Target, a TldD/PmbA family protein from Myxococcota (possibly a single domain of it): MTIQDIQQALSDAGVEIYRTADRELQIAERVRLHIMDSGVRVALNGGLVVQFTARTQRSDAPSALAEDLFRRVREEVGEQAGRRGYQESHAEIVEVKDPVDDARVLDVWHEVTYRKPLAAVSDAVAEVRWALDLEKYVLP

Starting design, a 71-residue minibinder: MSREEVRELVLEILGDGLPFAAGVKPGDYSEDEVFEVLEEIAEERGLSEEELDRLERYAYSKLEKLEEAAQ

Here is the predicted structure of the unmutated complex.
Amino acid sequence: MTIQDIQQALSDAGVEIYRTADRELQIAERVRLHIMDSGVRVALNGGLVVQFTARTQRSDAPSALAEDLFRRVREEVGEQAGRRGYQESHAEIVEVKDPVDDARVLDVWHEVTYRKPLAAVSDAVAEVRWALDLEKYVLP
Amino acid sequence: MSREEVRELVLEILGDGLPFAAGVKPGDYSEDEVFEVLEEIAEERGLSEEELDRLERYAYSKLEKLEEAAQ
């Protein structure tokens, strides 16, 4: 089983690929008229794995409530992902820096990554579609 | 808008600018032009693909919020 075999199975099912790396497929999502990196990955790393990253932005909340928003989203996504067999692999705070002035921080994101090992390539399509749809049902 | 004007718009979007308060409306620019300018900036500054991906996502999110607020 190769990354190309997995890519073919996803493409046959109508899943768009954003970027192909040596051991990783980066799944695309359509946002209005643009194709963007969804944050969903299918990888061969010690086995077949699907992962996705839930992103919460400090700019989406009043400044006094950002930490509470991060916690609530992490709890809600973690509960849904856990019921489906994912485990949280890591969480991080990401500073989005101004490309012209790297002393300036444009936003702060809280990214939590969830991973699920898959027994077969046939499971990948369902999991990718579930992960892409998850954002539509998670608060706020 | 000219390419120079679109570049200034992108820098305002990224830098807490208020382009819609200054009279720029959602129909005055193309999203394709915004993303092309972001790619130009990324090339000029030597940004990684990951850094560019984050900037594109940020800019898109910011534009959505500004357009909603302008209604």
């Amino acid at each position: 089983m190769t990354i190309q075999d997995i890519q073919q199975a996803l493409s046959d099912a109508g899943v768009e690929i954003y970027r192909t790396a040596d051991r990783e497929l980066q799944i695309a999502e359509r946002v209005r008229l643009h194709i963007m990196d969804s944050g969903v990955r299918v990888a061969l790393n010690g086995g077949l794995v699907v992962q996705f990253t839930a992103r919460t932005q400090r700019s989406d909340a009043p400044s006094a409530l950002a930490e509470d928003l991060f916690r609530r989203v992490r709890e809600e996504v973690g509960e849904q992902a856990g019921r489906r067999g994912y485990q949280e692999s890591h969480a991080e705070i990401v500073e989005v820096k101004d490309p012209v002035d790297d002393a300036r921080v444009l936003d702060v994101w809280h990214e939590v990554t969830y991973r699920k090992p898959l027994a077969a390539v046939s499971d990948a399509v369902a999991e990718v579609r579930w992960a892409l749809d998850l954002e539509k049902y998670v608060l706020p | 808008m000219s390419r120079e004007e679109v570049r200034e718009l992108v820098l305002e979007i990224l830098g807490d600018g208020l382009p819609f308060a200054a009279g720029v409306k959602p129909g005055d620019y193309s999203e394709d032009e915004v993303f092309e300018v972001l790619e130009e900036i990324a090339e000029e500054r030597g940004l990684s693909e990951e850094e560019l991906d984050r900037l594109e996502r940020y800019a898109y999110s910011k534009l959505e919020k500004l357009e909603e607020a302008a209604q």

The site consisted of several target strands, their adjoining loops and a helical stretch. Binder helix 4 supplied much of the starting interface, reaching target Y18, R19, E29 and D60 with polar groups and meeting nonpolar side chains such as target M36, V96 and W109. Binder helices 1 and 3 approached the target loop around P99, and helix 3 also reached target R32 and H34.

All structures were computed, and whether a mutation strengthened, weakened or preserved binding was likewise predicted rather than measured. Each mutant was made from, and compared with, the best design at that point, called the reference.

## Mutant 1: L14I

In the prediction, the L14I variant looked like neither a better nor a worse binder than the starting design. In binder helix 1, leucine had rested against target P99 and L106. The β-branched isoleucine kept only the P99 contact, and binder D16 lost its salt bridge to target R104. The mutation was not kept.

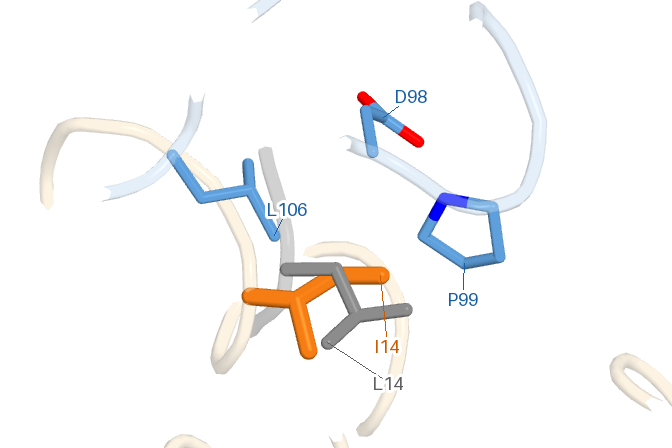
L14I beside target D98, P99 and L106, with the old side chain in gray, the new one in orange and target residues in blue. Here and below, any dashes link polar atoms that lie close in one sampled model; the text follows the consensus of the predictions, so the two can differ.

## Mutant 2: I41S

Variant I41S was predicted to be strongly affinity-lowering and was dropped. I41, in binder helix 3, had sat against target P99, whereas the serine mutant could not be placed reliably on the target. A small polar side chain probably removed nonpolar cover from the proline ring, and it may also have loosened the binder's own fold.

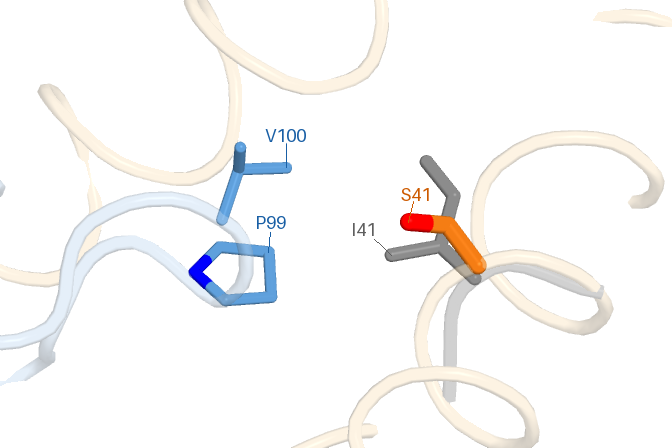
I41S laid onto the earlier design's pose, with target P99 and V100.

## Mutant 3: E49D and Y60Q

Together, E49D and Y60Q appeared inconsequential for predicted binding. In binder helix 4, the shorter D49 gave up glutamate's salt bridge to target R19 and only grazed that residue. Q60 retained tyrosine's contacts with target V31 and M36 but not R32. Meanwhile, binder R45 gained contact with target P99 and a salt bridge to target D102, which may have offset the losses. Neither mutation was kept.

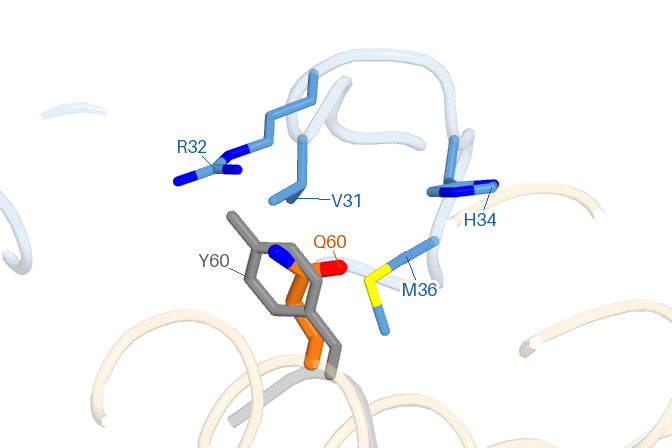
Y60Q with target V31, R32, H34 and M36.

## Mutant 4: E31P

The modelled E31P variant looked about as good a binder as the reference, which stayed in place. E31, in binder helix 3, had formed a salt bridge to target R32 and had both touched and hydrogen-bonded to target H34. Proline, whose side chain can make neither polar interaction, lay against target L33 instead. The glutamate's interactions therefore seemed replaceable.

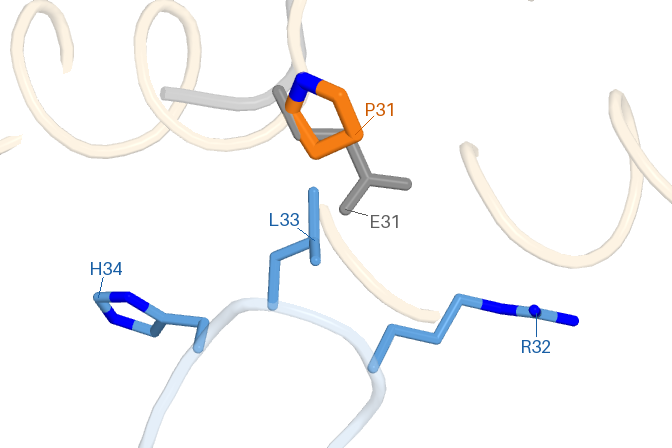
E31P with target R32, L33 and H34.

## Mutant 5: E51R

Variant E51R was predicted to be affinity-enhancing and became the reference. E51, in binder helix 4, had made no lasting contact with the target. Arginine formed a salt bridge to target D102 and a hydrogen bond to the backbone of target D98, although binder L14 lost contact with target L106. The gain probably came from offering this acidic loop a long, positive hydrogen-bond donor in place of another negative charge.

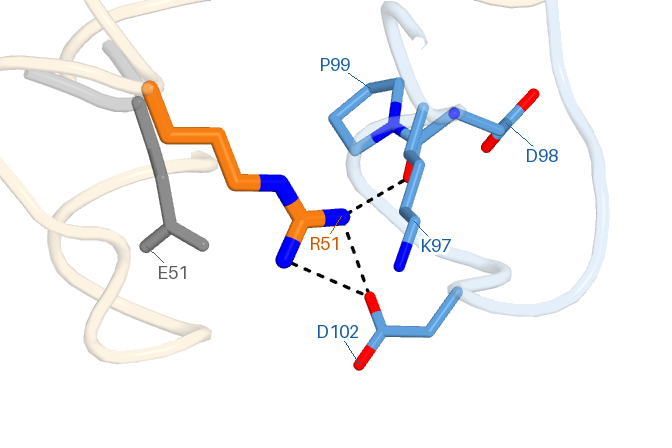
E51R with target K97, D98, P99 and D102.

## Mutant 6: L14E and Y58R

The combination of L14E and Y58R appeared highly detrimental to predicted binding and was discarded. Binder L14 had touched target P99, while binder Y58, in helix 4, had nestled against target V96, L106 and D107 and hydrogen-bonded to the L106 backbone. No dependable binding arrangement emerged for the mutant. Placing charge against largely nonpolar surface was a plausible cause, but this mutant alone could not show which mutation was responsible.

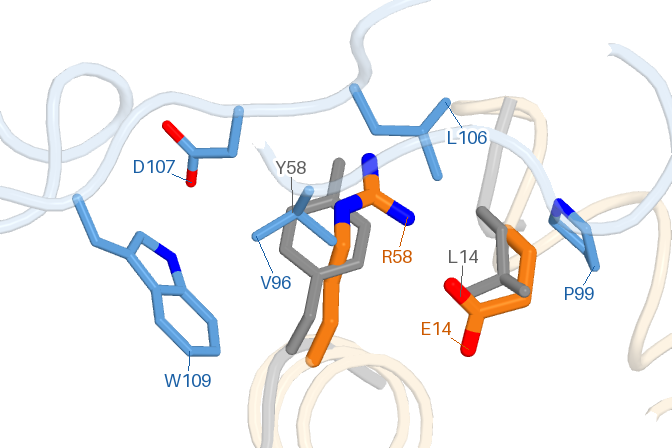
Y58R and L14E with target V96, P99, L106, D107 and W109.

## Mutant 7: Y58F

As modelled, the Y58F variant looked no stronger or weaker a binder than the reference. Phenylalanine preserved the contacts with target V96, L106 and D107 and added target W109. The hydrogen bond to the target L106 backbone went with the hydroxyl, and another between binder K65 and target S59 also disappeared. This suggested that the ring mattered more than the hydroxyl. Tyrosine was retained.

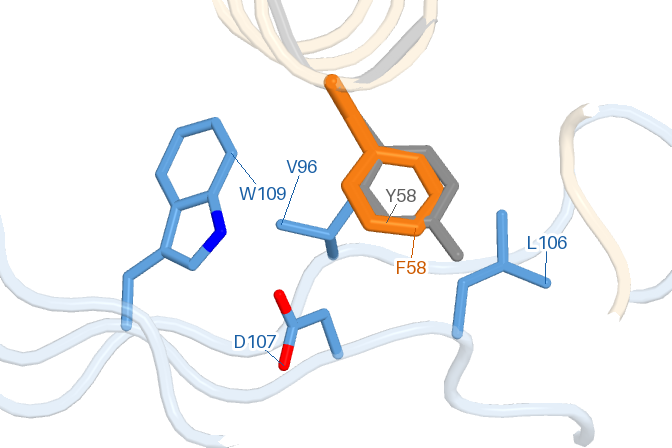
Y58F with target V96, L106, D107 and W109.

## Mutant 8: E31D and R45N

The variant carrying E31D and R45N was computed to be affinity-enhancing, and both helix 3 mutations entered the reference. D31 kept the salt bridge to target R32 and settled against that residue, giving up target H34. N45 lay against target P99, where arginine had hydrogen-bonded to the backbone of target P99 and V100 and touched V100.

Elsewhere, binder Y58 gained contact with target Q57 and a hydrogen bond to target D107, while binder L11 parted from target V100 and binder K65 lost its hydrogen bond to target S59. The shorter side chains may have let the binder seat better, but neither mutation could be credited alone.

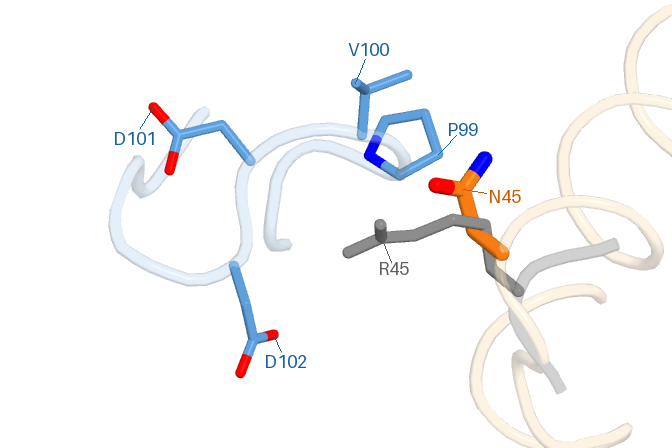
R45N with target P99, V100, D101 and D102.

## Mutant 9: R54A

R54A appeared to matter little for predicted binding and was not kept. In binder helix 4, arginine had lain across target V94 and W109. Alanine reached only W109, and the binder shifted position. Binder D31 exchanged target R32 for a hydrogen bond to target H34, which binder F35 no longer touched. Target R104 gained a backbone hydrogen bond with binder L14 and a salt bridge with binder D16, so the rearrangement may have compensated for the truncation.

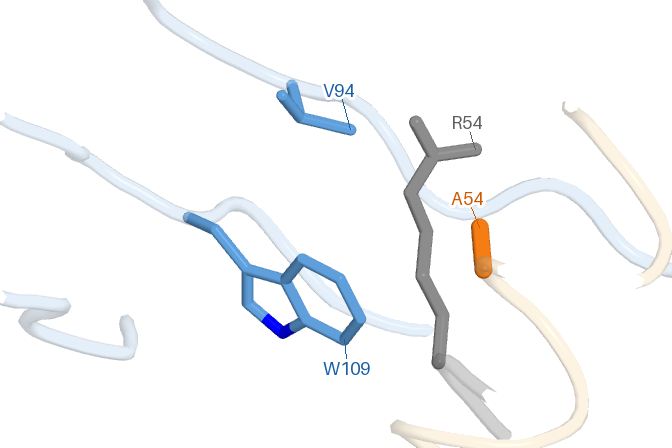
R54A with target V94 and W109.

## Mutant 10: D31T

The D31T variant looked level with the reference in predicted binding and was not adopted. The uncharged threonine lost the salt bridge to target R32 and only brushed target V31 and R32. Neighbouring binder D32 took up that salt bridge, touched target L33 and hydrogen-bonded to its backbone, which probably cushioned the change. Binder E67 lost its own bridge to target R32, and binder Y58 its hydrogen bond to the target L106 backbone.

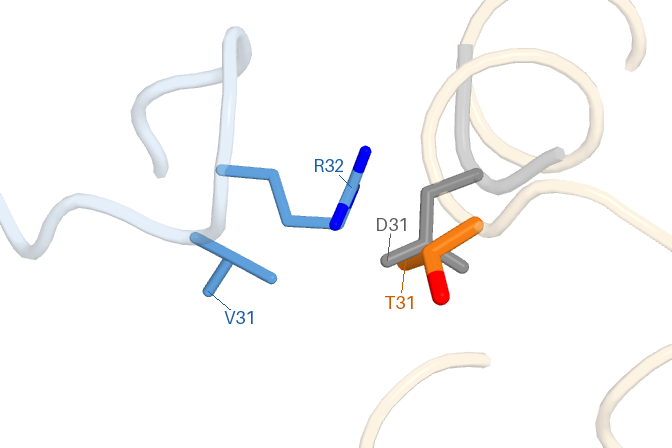
D31T with target V31 and R32.

## Mutant 11: L14E

Variant L14E was predicted to be affinity-preserving, and the reference was unchanged. Glutamate lost leucine's contact with target P99 and found no stable partner. Binder L11 met P99 instead, and binder R7 paired with target D98, though near the like-charged target R104. Binder Y58 lost its contact with target Q57 and its hydrogen bond to target D107. This tolerance pointed to Y58R as the likelier problem in mutant 6, although the reference had changed in between.

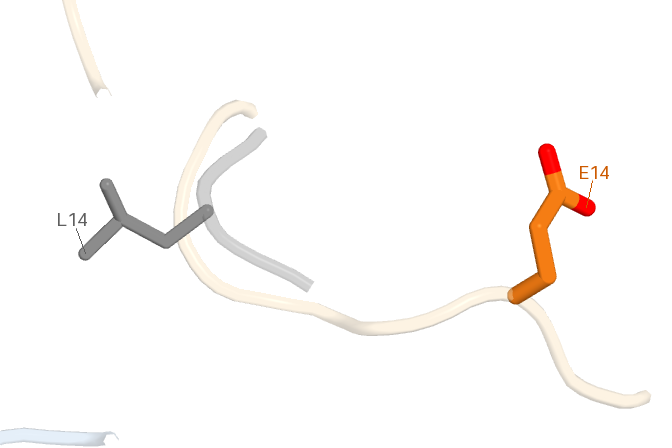
L14E with the old binder laid onto the new pose and no target residue close enough to be drawn.

## Mutant 12: L55I and K65L

L55I with K65L appeared detrimental to predicted binding, and neither was kept. In binder helix 4, I55 still touched target P99 as leucine had. L65 could not replace lysine's salt bridge to target D60 and made no persistent contact. Binder Y58 also lost its contact with target Q57 and its hydrogen bonds to target D107 and the L106 backbone. On this evidence, either mutation could have been responsible.

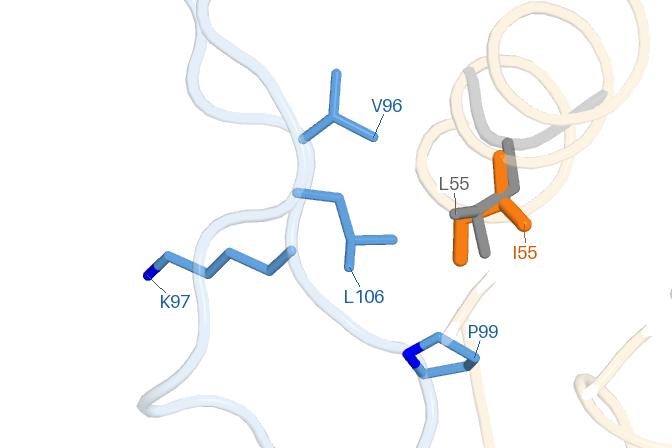
L55I with target V96, K97, P99 and L106.

## Mutant 13: L55I

On its own, the L55I variant looked equivalent to the reference in the prediction and was not carried forward. Isoleucine only skimmed target V96, K97, P99 and L106, where leucine had sat against P99, and binder D16 gained a salt bridge to target R104. Binder Y58 lost the same interactions as in mutant 12. That earlier decline was therefore most plausibly due to K65L and the missing salt bridge to target D60.

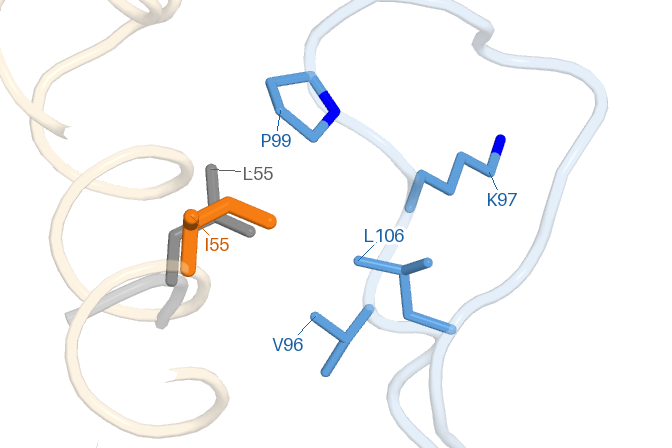
L55I as a single mutation, with target V96, K97, P99 and L106.

## Mutant 14: G15R

Variant G15R was modelled as affinity-enhancing and became the reference. Glycine, in binder helix 1, had made only glancing contact with target R104 and L106. Arginine lay along both and formed a salt bridge to target D98, while binder E67 gained closer contact with target R32. The added surface and the charge pairing with the acidic loop apparently outweighed any repulsion from target R104.

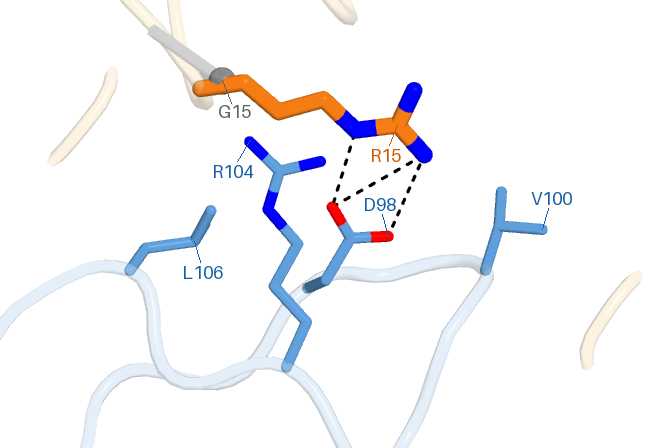
G15R with target D98, V100, R104 and L106.

## Mutant 15: E67Q

E67Q appeared neutral for computed binding and was not kept. In binder helix 4, glutamate had rested against target R32 and formed a salt bridge with it. Glutamine made a hydrogen bond to the same residue, suggesting that an uncharged polar partner was enough here.

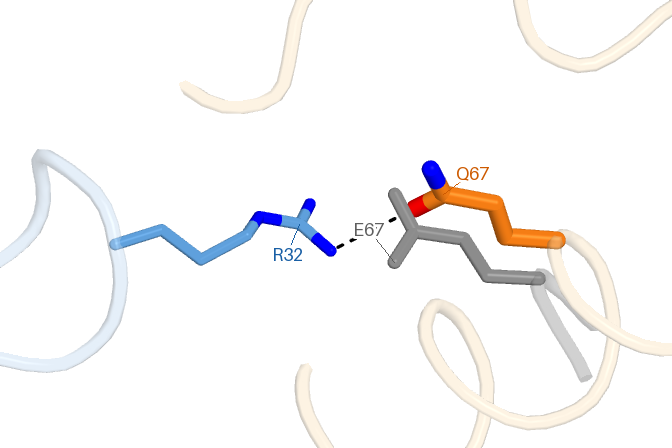
E67Q with target R32.

## Mutant 16: E50R and E68A

The variant with E50R and E68A looked like much the same binder as the reference in the model. Neither helix 4 position engaged the target consistently, before or after mutation. Contacts between binder R15 and target L106, and between binder E67 and target R32, loosened without evident cost. Extra positive charge did not seem to help without a partner in reach, and both mutations were left behind.

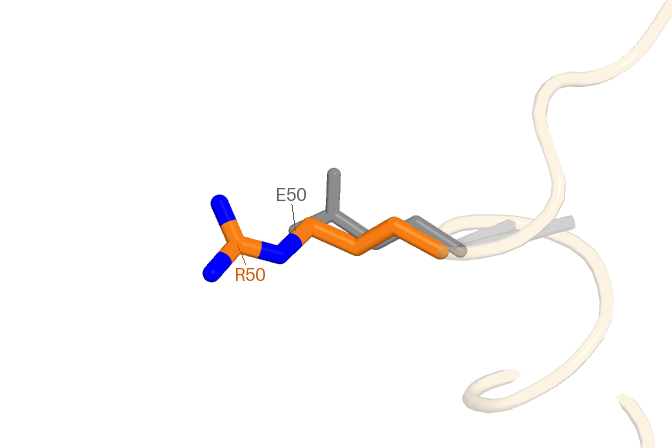
E50R, with no target residue close enough to be drawn.

## Mutant 17: Y60F

Variant Y60F was computed to be affinity-preserving, and tyrosine stayed. Y60 had lain against target V31, R32 and M36, whereas phenylalanine held no consistent contact. Target L106 touched binder L14 instead of binder R15, and binder E67 sat less closely against target R32. The contacts did not explain why losing the tyrosine's interactions cost so little.

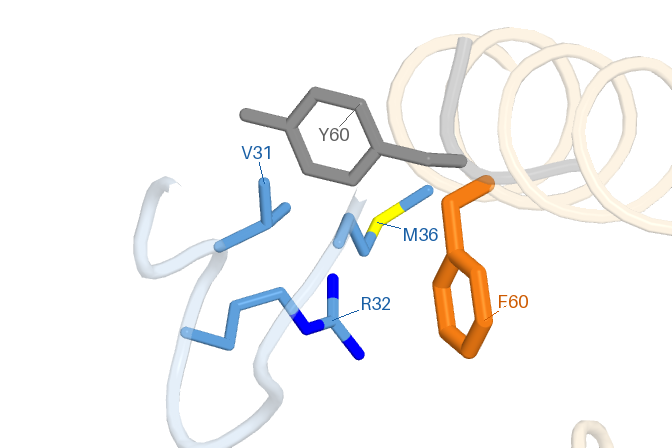
Y60F with target V31, R32 and M36.

## Mutant 18: L14A

L14A appeared severely detrimental to predicted binding and was rejected. Alanine lost leucine's contact with target P99 and scarcely reached target L106. Binder K62 gained a hydrogen bond to target S59, and binder E67 loosened against target R32. Losing P99 did not by itself explain the result, since L14E had lost it harmlessly. Position 14 may have needed bulk, which leucine, isoleucine and glutamate all supplied, or it may have become more sensitive once binder R15 was present.

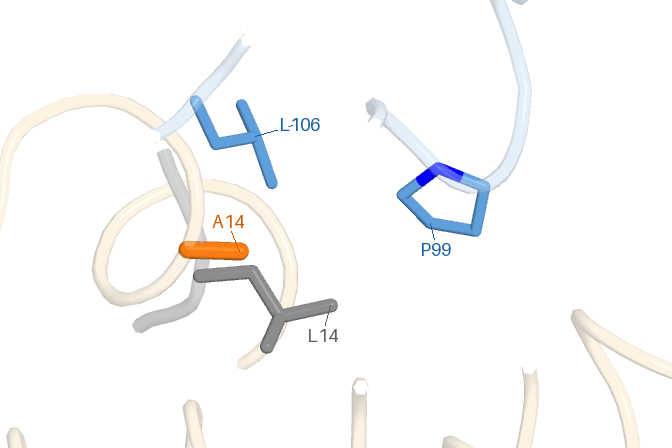
L14A with target P99 and L106.

## Mutant 19: A70L

The A70L variant looked neither better nor worse than the reference in predicted binding and was not kept. Near the end of binder helix 4, neither alanine nor leucine stayed in contact with the target, so the larger side chain probably had nothing to cover. Binder E67 again lay less closely against target R32.

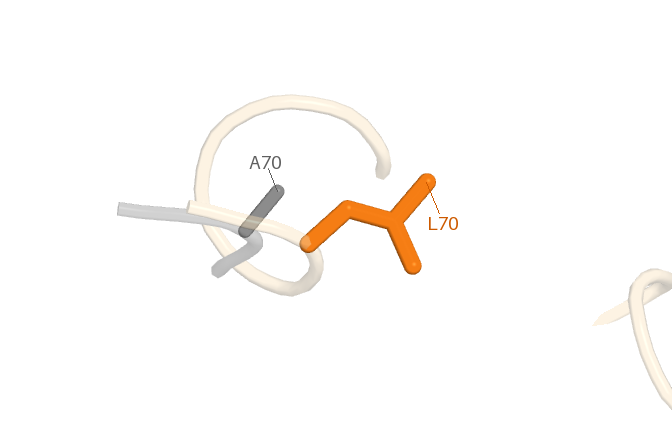
A70L, with no target residue near enough to be drawn.

## The resulting design

The best design overall carried G15R, E31D, R45N and E51R. It was predicted to bind far better than the starting design, and its interface was modelled with confidence.

Final sequence: MSREEVRELVLEILRDGLPFAAGVKPGDYSDDEVFEVLEEIAEENGLSEERLDRLERYAYSKLEKLEEAAQ

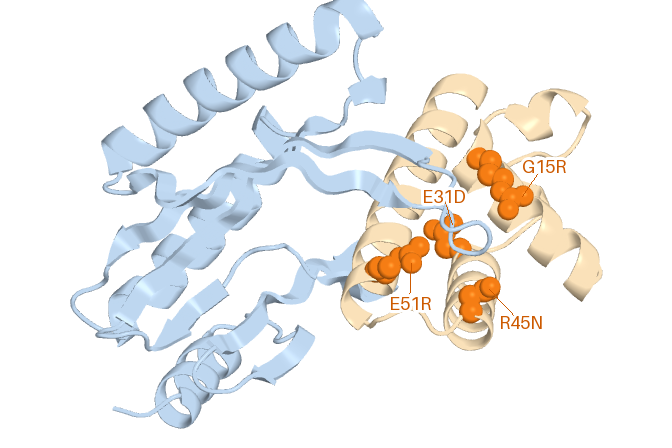
The whole final complex, with the target in pale blue, the binder in pale orange and the side chains that differ from the start as orange spheres.

## What this target wanted from a binder

The predictions favored nonpolar cover for target P99 together with long, positive side chains reaching the acidic residues around it. Binder L14, I41, L47 and L55 surrounded the proline, while binder R15 and R51 paired with target D98 and D102, respectively. These arginines were the only mutations that improved predicted binding on their own.

Along binder helix 4, the predictions favored an aromatic ring at position 58, against target V96, L106 and W109, and probably a positive residue at position 65, opposite target D60. Binder D53, facing target Y18 and R19, and binder R57, facing target E29, M36 and W109, were part of both the starting and final interfaces but were never mutated. In binder helix 3, D31 and N45 were favored as a pair, although position 31 tolerated quite different side chains. Binder positions 49, 54, 55, 60 and 67 also accepted the substitutions tried.

The predictions argued against shrinking binder I41 to serine or binder L14 to alanine. Less directly, they argued against arginine at binder position 58 and leucine at 65. Adding charge or nonpolar bulk at positions that did not reach the target brought no predicted gain.